Engineer: The target is RutF, an NADH-FMN oxidoreductase from Hyphomicrobiales: MFYHPSERDHGLPHDPLKAIVAPRPIGWISSQDSEGRLNLAPYSFFNLVADRPPIVMFSSYGRKDSVRNVEETGEFVCNLTTYDLREAVNATSAGLAHGESEFDAAGLATEASALVKPPRIAGVAAALECRYLKSDVLVGLDGQRSSNIIVYGEIVGCFIRDDLIVDGRFDMTAARTIARCGYMDYATVESLFVMHRPAGGGG

The starting nanobody is: EVQLVESGGGLVQPGRSLTLSCAASGFTLDFFEMGWYRQAPGKQRELVAAIFDRSTNYADSVKGRFTISRDNAKNSIYLQMNSLRPEDTALYYCAASADDMKRFDYWGQGTQVTVSS

The predicted pose of the binder on its target:
Amino acid sequence: MFYHPSERDHGLPHDPLKAIVAPRPIGWISSQDSEGRLNLAPYSFFNLVADRPPIVMFSSYGRKDSVRNVEETGEFVCNLTTYDLREAVNATSAGLAHGESEFDAAGLATEASALVKPPRIAGVAAALECRYLKSDVLVGLDGQRSSNIIVYGEIVGCFIRDDLIVDGRFDMTAARTIARCGYMDYATVESLFVMHRPAGGGG
Amino acid sequence: EVQLVESGGGLVQPGRSLTLSCAASGFTLDFFEMGWYRQAPGKQRELVAAIFDRSTNYADSVKGRFTISRDNAKNSIYLQMNSLRPEDTALYYCAASADDMKRFDYWGQGTQVTVSS
Repeated sequence: MFYHPSERDHGLPHDPLKAIVAPRPIGWISSQDSEGRLNLAPYSFFNLVADRPPIVMFSSYGRKDSVRNVEETGEFVCNLTTYDLREAVNATSAGLAHGESEFDAAGLATEASALVKPPRIAGVAAALECRYLKSDVLVGLDGQRSSNIIVYGEIVGCFIRDDLIVDGRFDMTAARTIARCGYMDYATVESLFVMHRPAGGGG
Repeated sequence: EVQLVESGGGLVQPGRSLTLSCAASGFTLDFFEMGWYRQAPGKQRELVAAIFDRSTNYADSVKGRFTISRDNAKNSIYLQMNSLRPEDTALYYCAASADDMKRFDYWGQGTQVTVSS
């Protein structure tokens, strides 16, 4: 079948686009405001976008607390999402009463970061300590601004739980990293395969 | 700015019908899951009906009596409530799921429905 995303003419019960642009890594973003009030929220529009220097992005529909905090304070942490924390990932999307944090609502303890003020989740498999670079709002082909705000950060520190370094490698299958797959679906990384790049002539 | 504004609530007799409306502004609702929740006094908020793309779902307690619909031209959703019962008395909220990771991250202020004999 073929369809036009702007017309949603696929004839299916639900739009399949987010199941095609998948599996998407999840950015589980710790931030705090200028008074130190903590926020933790997951973003499925998240990825590494450069590696020298290492830069991540996350994209938020609307200017939510994570975006405001990061723009205000210049720092955030990306916590790795794993299968054992899947219910906590879901819980951190809940609406909160004033004075509560998503860490408390999800029953998560914190650990101090080394280079930035927002903490990581205690016991998390890995966490990326980031400093804010910029926000961007893209313009579609019709000339209209997207409702999404893209936040970029440079990774300045990387925490990895020692028991997940196996034979000199980060073992994402032991971590059981999860990713977002459209609909209500997630994938868990249960296996990997190795493929060597072809030998090149130029070198 | 995203806003959801409910209307159409009121006092009705059992067995009668009522239509709730929710007008959206600040976004185009056809890209989002939309829903109706209700909260009776002393009870937790419960999902009544949801619509996303061409799919609808309903709480068991309202199946066959309530119908959710969407009018993209008016940027609105509706809840047609037929065969109303006193148990349907509640504050009814419109909600939208804008975030891919978060279900129902935008809410209206609610409209009261009272079913009284």

Where do they meet?

Analyst: Every structure and binding effect here is predicted, with no binder made or tested. Numbering is sequential along each chain, not by an antibody scheme. In the binder's CDR3, D100 forms salt bridges with target K18, R24 and R180, while M101 nestles among target I26, P42, Y43, S44, R180 and Y186. CDR1 and CDR2 meet the target's N-terminal loop, from R8 to D15.

Engineer: Does F52W+S55I+D100M push the binder's affinity up or down, in your opinion?

Analyst: Down, by prediction. The variant has no reliable pose. Binder F52 and S55 only graze target H14, but methionine at 100 cannot form the aspartate's salt bridges. That is a plausible cost, though this step doesn't isolate it.

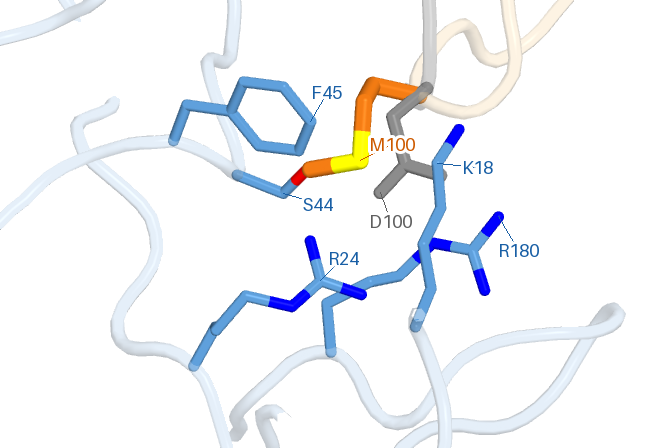
D100M overlaid on the earlier pose, with the old side chain gray, the new orange, and target residues including K18, R24 and R180 blue. Each close-up shows one of several predicted models, with close polar atoms joined by dashes; the description keeps to bonds found in a majority of the models.

Engineer: Is complex formation favoured or disfavoured by A98Y+M101Y?

Analyst: Disfavoured, as modelled. Binder A98 rests against target Y61, and M101 is already closely surrounded. Tyrosines may be too bulky, though their placement is uncertain.

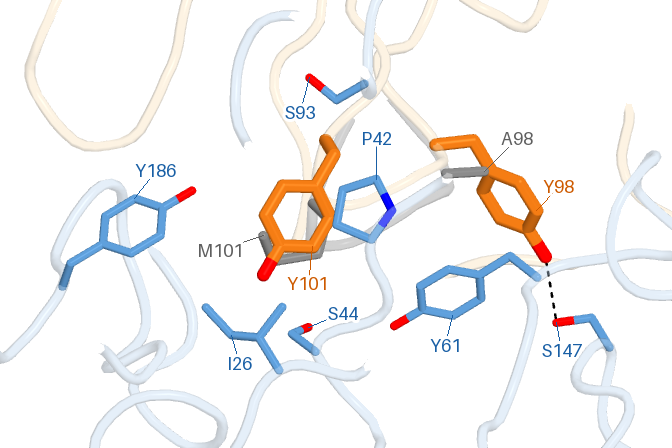
A98Y+M101Y with target I26, P42, Y61 and Y186.

Engineer: Gain, loss or no change from D30W+D53Q+D100W?

Analyst: A predicted loss, so the start remains the incumbent, our best so far. No dependable pose emerges. Binder D30 only brushes target R8, but D53 pairs with that arginine and D100 with the basic cluster, so removing their charges probably hurts.

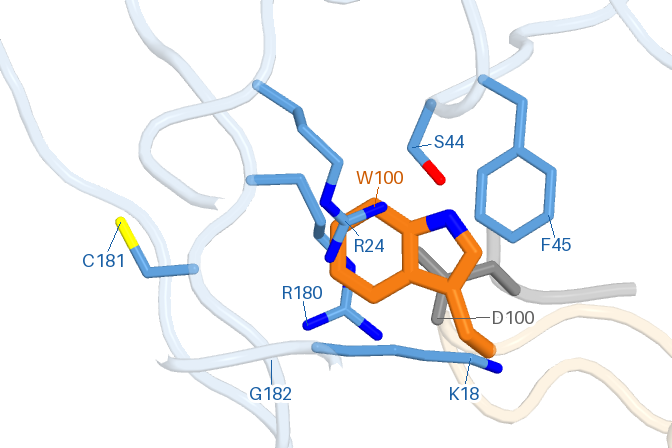
D100W overlaid on the earlier pose, with target K18, R24 and R180.

Engineer: Would F31Q+K102R be a step backward?

Analyst: No, a predicted step forward, and this becomes the incumbent. Binder residue 31 trades packing against target R8 for a hydrogen bond to D15. R102 keeps the contact with target S93, adds K64 and hydrogen-bonds to Y43, plausibly through arginine's broader reach. Binder D30 also gains hydrogen bonds, while D99 loses its salt bridge to target K64. Neither substitution can take sole credit.

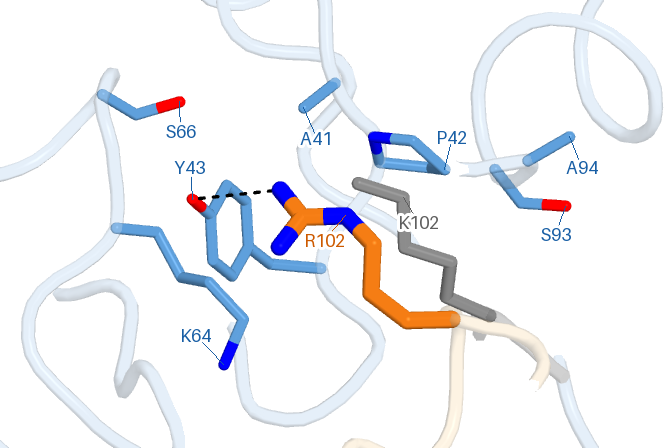
K102R with target Y43, K64 and S93.

Engineer: What does F32I+M101F+R102Q do to binding?

Analyst: It greatly weakens predicted binding. Binder F32 makes little contact in the incumbent, so likelier causes are a rigid ring in M101's pocket or the loss of arginine beside target Y43. Without a trustworthy pose, that remains inference.

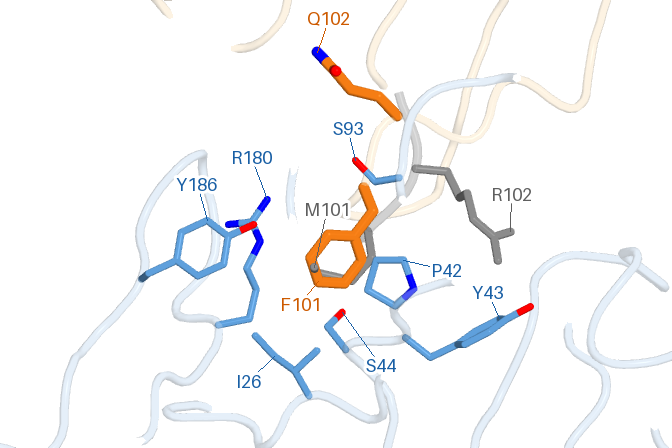
M101F+R102Q with target I26, Y43, S93 and Y186.

Engineer: Would you say F52K+A98G+D105E moves affinity up or down?

Analyst: Far down, as computed. Binder F52 lies against target H14, Y183 and M184, whereas lysine merely skims P13 and H14. G98 nearly loses target Y61, and E105 touches target K64 without the former salt bridge. The pose shifts too, and the damage may be shared.

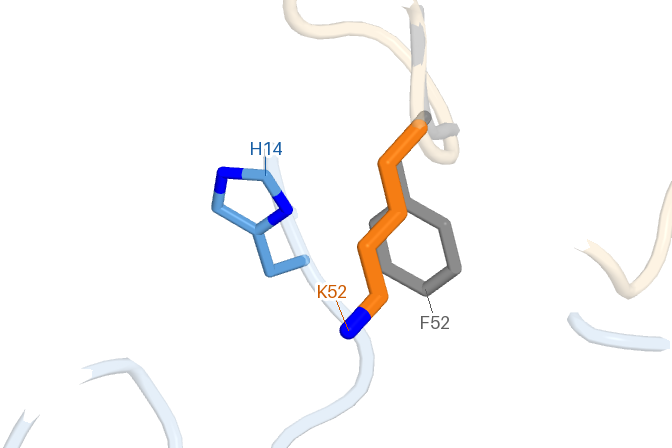
F52K near target H14, with the old binder overlaid on the new pose.

Engineer: Does S55W+D105Q favour or disfavour the complex?

Analyst: It is predicted to disfavour it. Binder residue 55, previously without a stable contact, reaches target M184. Neutral Q105 sits against target Y61 and K64 but forfeits the salt bridge. The added packing apparently cannot offset this and contacts lost elsewhere.

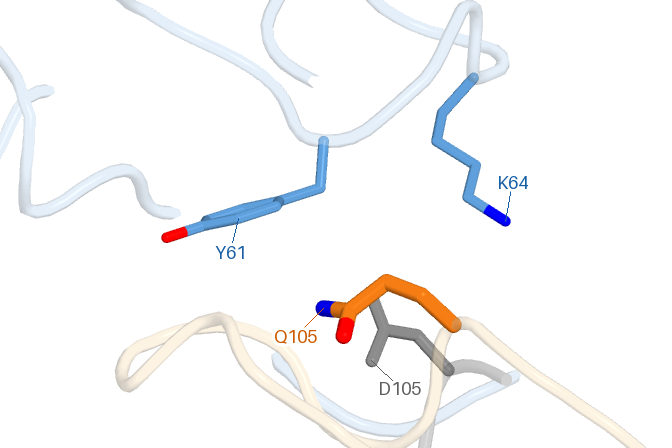
D105Q with target Y61 and K64.

Engineer: Is Q31Y+S55D+A98G a gain, a loss or no change?

Analyst: A large computed loss. It removes the glutamine bonded to target D15 and the methyl group against target Y61, and adds a charge at binder position 55. Any could matter, as the new pose is unresolved.

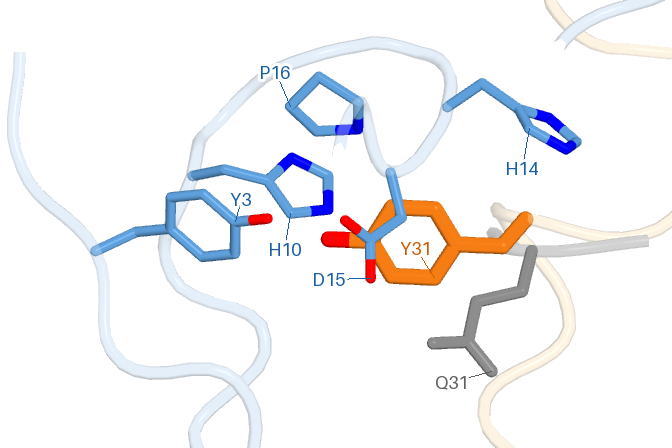
Q31Y overlaid on the earlier pose, with target H10, H14 and D15.

Engineer: Would D53F+Y106F set the binder back?

Analyst: No, in the predictions it is more like standing still, and the incumbent stays. Binder D53 has no salt bridge to lose in this incumbent, only packing against target H14, which phenylalanine keeps while adding P13. F106 lets go of target Y61. The effects may cancel or both be small.

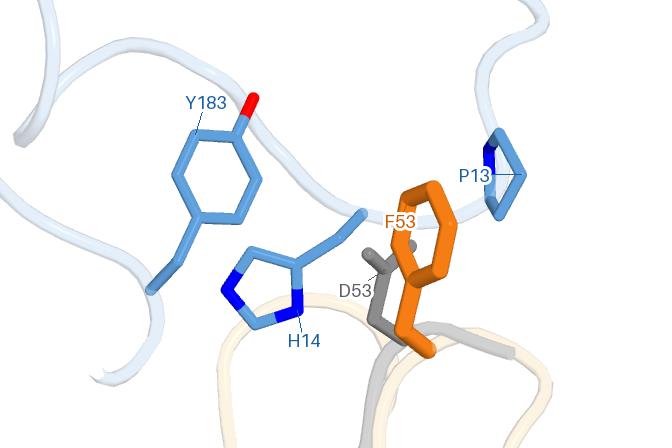
D53F with target P13, H14 and Y183.

Engineer: How does T28S+D30S+F52E affect binding?

Analyst: It strengthens modelled binding, and all three carry forward. In a shifted pose, binder E52 exchanges aromatic packing for a salt bridge to target R8 and a hydrogen bond to H14. S28 loses touch with target R8. S30 gives up the aspartate's hydrogen bonds but makes a backbone bond with that arginine, and no longer puts a negative charge near target D15. Binder D53 regains its bridge to target R8, and Q31 moves from target D15 to S6 and R8. Gathering around this arginine may explain the gain.

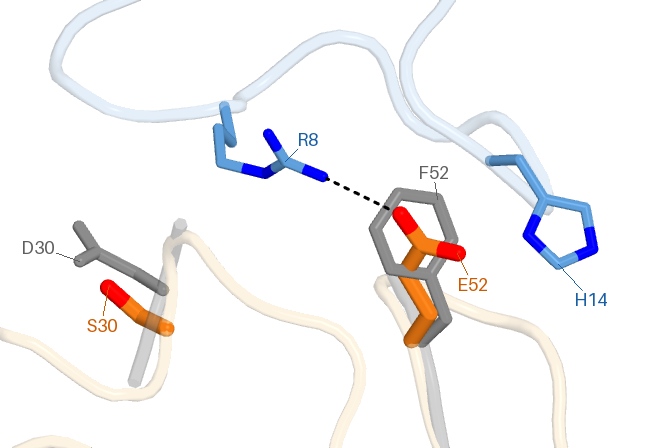
D30S+F52E with target R8 and H14, the old binder overlaid on the new pose.

Engineer: What is your view of S30D+Q31Y+M101F: affinity up or down?

Analyst: Sharply down, the prediction says. Binder Y31 loses the hydrogen bond to target S6's backbone, and E52's bridge to target R8 disappears. D30 and F101 keep their predecessors' contacts, so any cost from those two goes unexplained.

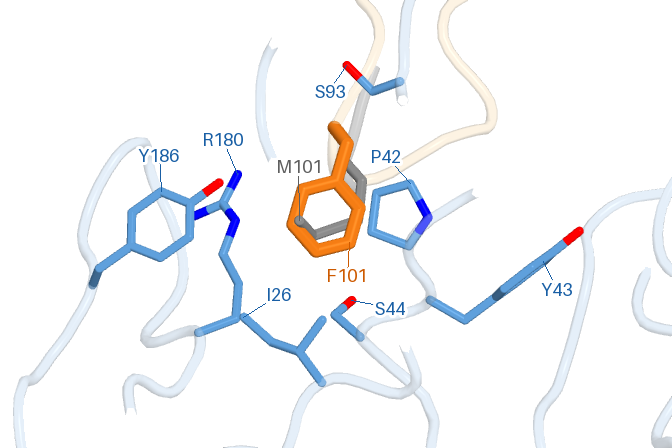
M101F with target I26, P42, Y43 and Y186.

Engineer: Is association favoured or disfavoured by D53E+R54K+R102L?

Analyst: Strongly disfavoured, as predicted. In the incumbent, binder D53 bonds to target R8 and the D15 backbone, R54 lies along target G11 and L12, and R102 meets target S93 and A94. Charge is conserved at 53 and 54, so shape there, or losing R102, may matter. No credible pose settles it.

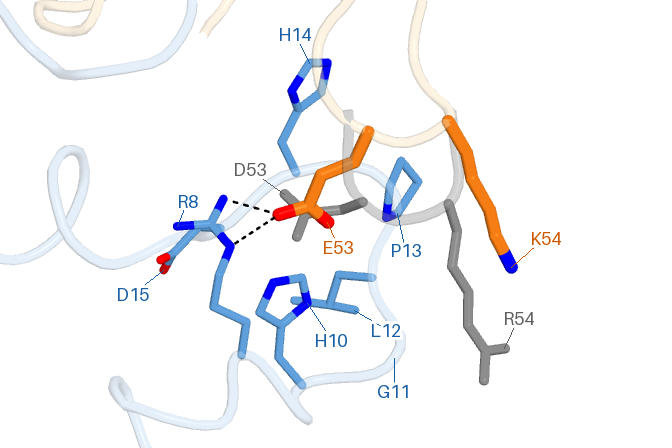
D53E+R54K with target R8, G11, L12 and D15.

Engineer: Gain, loss or no change with E52Y+R54W?

Analyst: A large predicted loss. Binder Y52 leans on target H14 but lacks glutamate's salt bridge and hydrogen bond. Residue 54 moves from target G11 and L12 to H10, and binder D99 loses its bridge to target K64. Aromatic packing seems a poor replacement for these polar links.

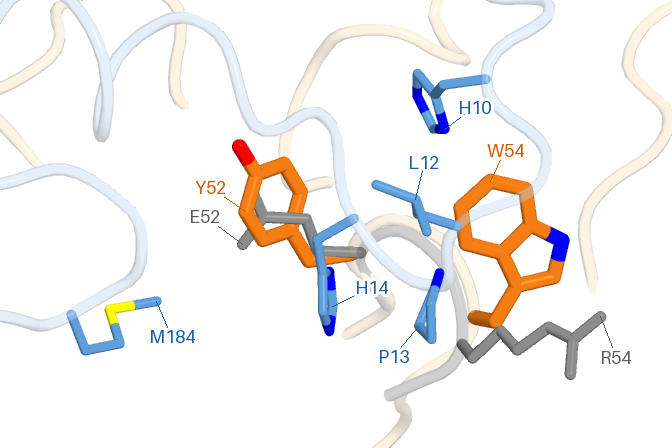
E52Y+R54W with target H10, L12 and H14, the old binder overlaid on the new pose.

Engineer: Would D53R+R54K be a step backward?

Analyst: Yes, expected binding worsens greatly. The variant cannot be placed reliably, but reversing binder D53's charge beside target R8 probably turns attraction into repulsion. R54K may contribute too.

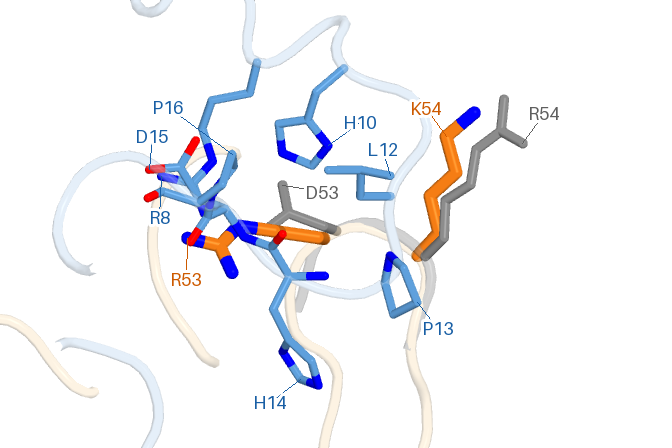
D53R+R54K overlaid on the earlier pose, with target R8, H14 and D15.

Engineer: What does D53I+R102Q do to binding?

Analyst: It weakens computed binding severely. Binder I53 touches target R8 but cannot supply the salt bridge or the hydrogen bond to D15's backbone, and binder E52 loses its bridge as well. Q102 keeps target S93 and swaps A94 for K64. The broken charge network is the likelier cause.

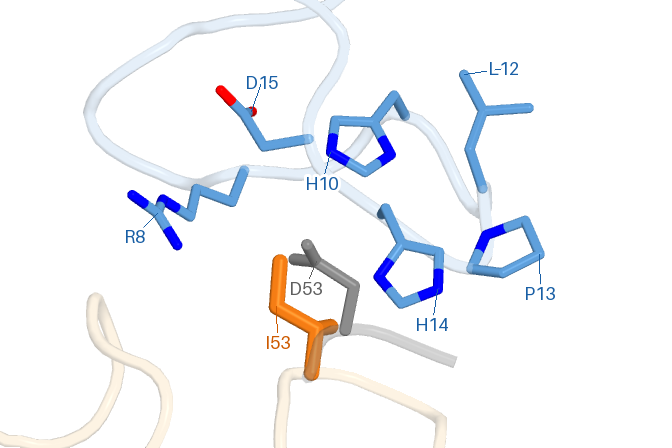
D53I with target R8, H10, H14 and D15.

Engineer: Which design is best overall?

Analyst: The one carrying T28S+D30S+F31Q+F52E+K102R: EVQLVESGGGLVQPGRSLTLSCAASGFSLSQFEMGWYRQAPGKQRELVAAIEDRSTNYADSVKGRFTISRDNAKNSIYLQMNSLRPEDTALYYCAASADDMRRFDYWGQGTQVTVSS

It is predicted to bind far better than the start, with moderate confidence in its interface.

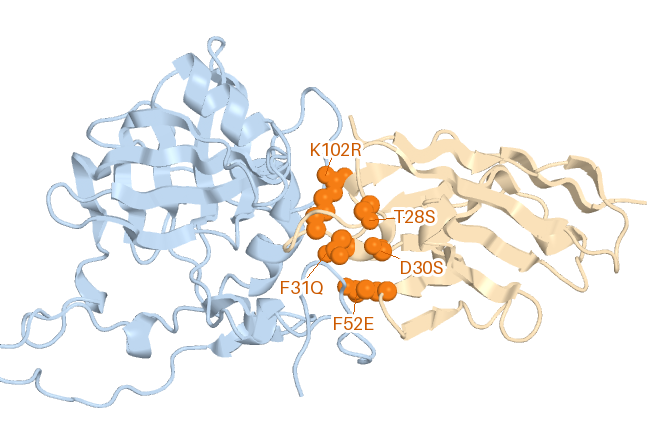
The final complex, target pale blue and binder pale orange, with side chains that differ from the start as orange spheres.

Engineer: What does this target want from a binder?

Analyst: In CDR3, the predictions favour aspartate at 100 facing target K18, R24 and R180, flexible methionine at 101 in the neighbouring pocket, and arginine at 102 by target S93. They also favour alanine at 98 against target Y61, and aspartates at 99 and 105 by target K64. Around target R8, they favour binder E52 and D53 for charge pairing, with neutral, polar S30 and Q31 nearby and R54 along the loop.

Because substitutions come in groups, each preference is an inference. The predictions argue against aromatic rings at 31 or 101, positive charge at 52 or 53, and trading a salt-bridging acid for hydrophobic bulk.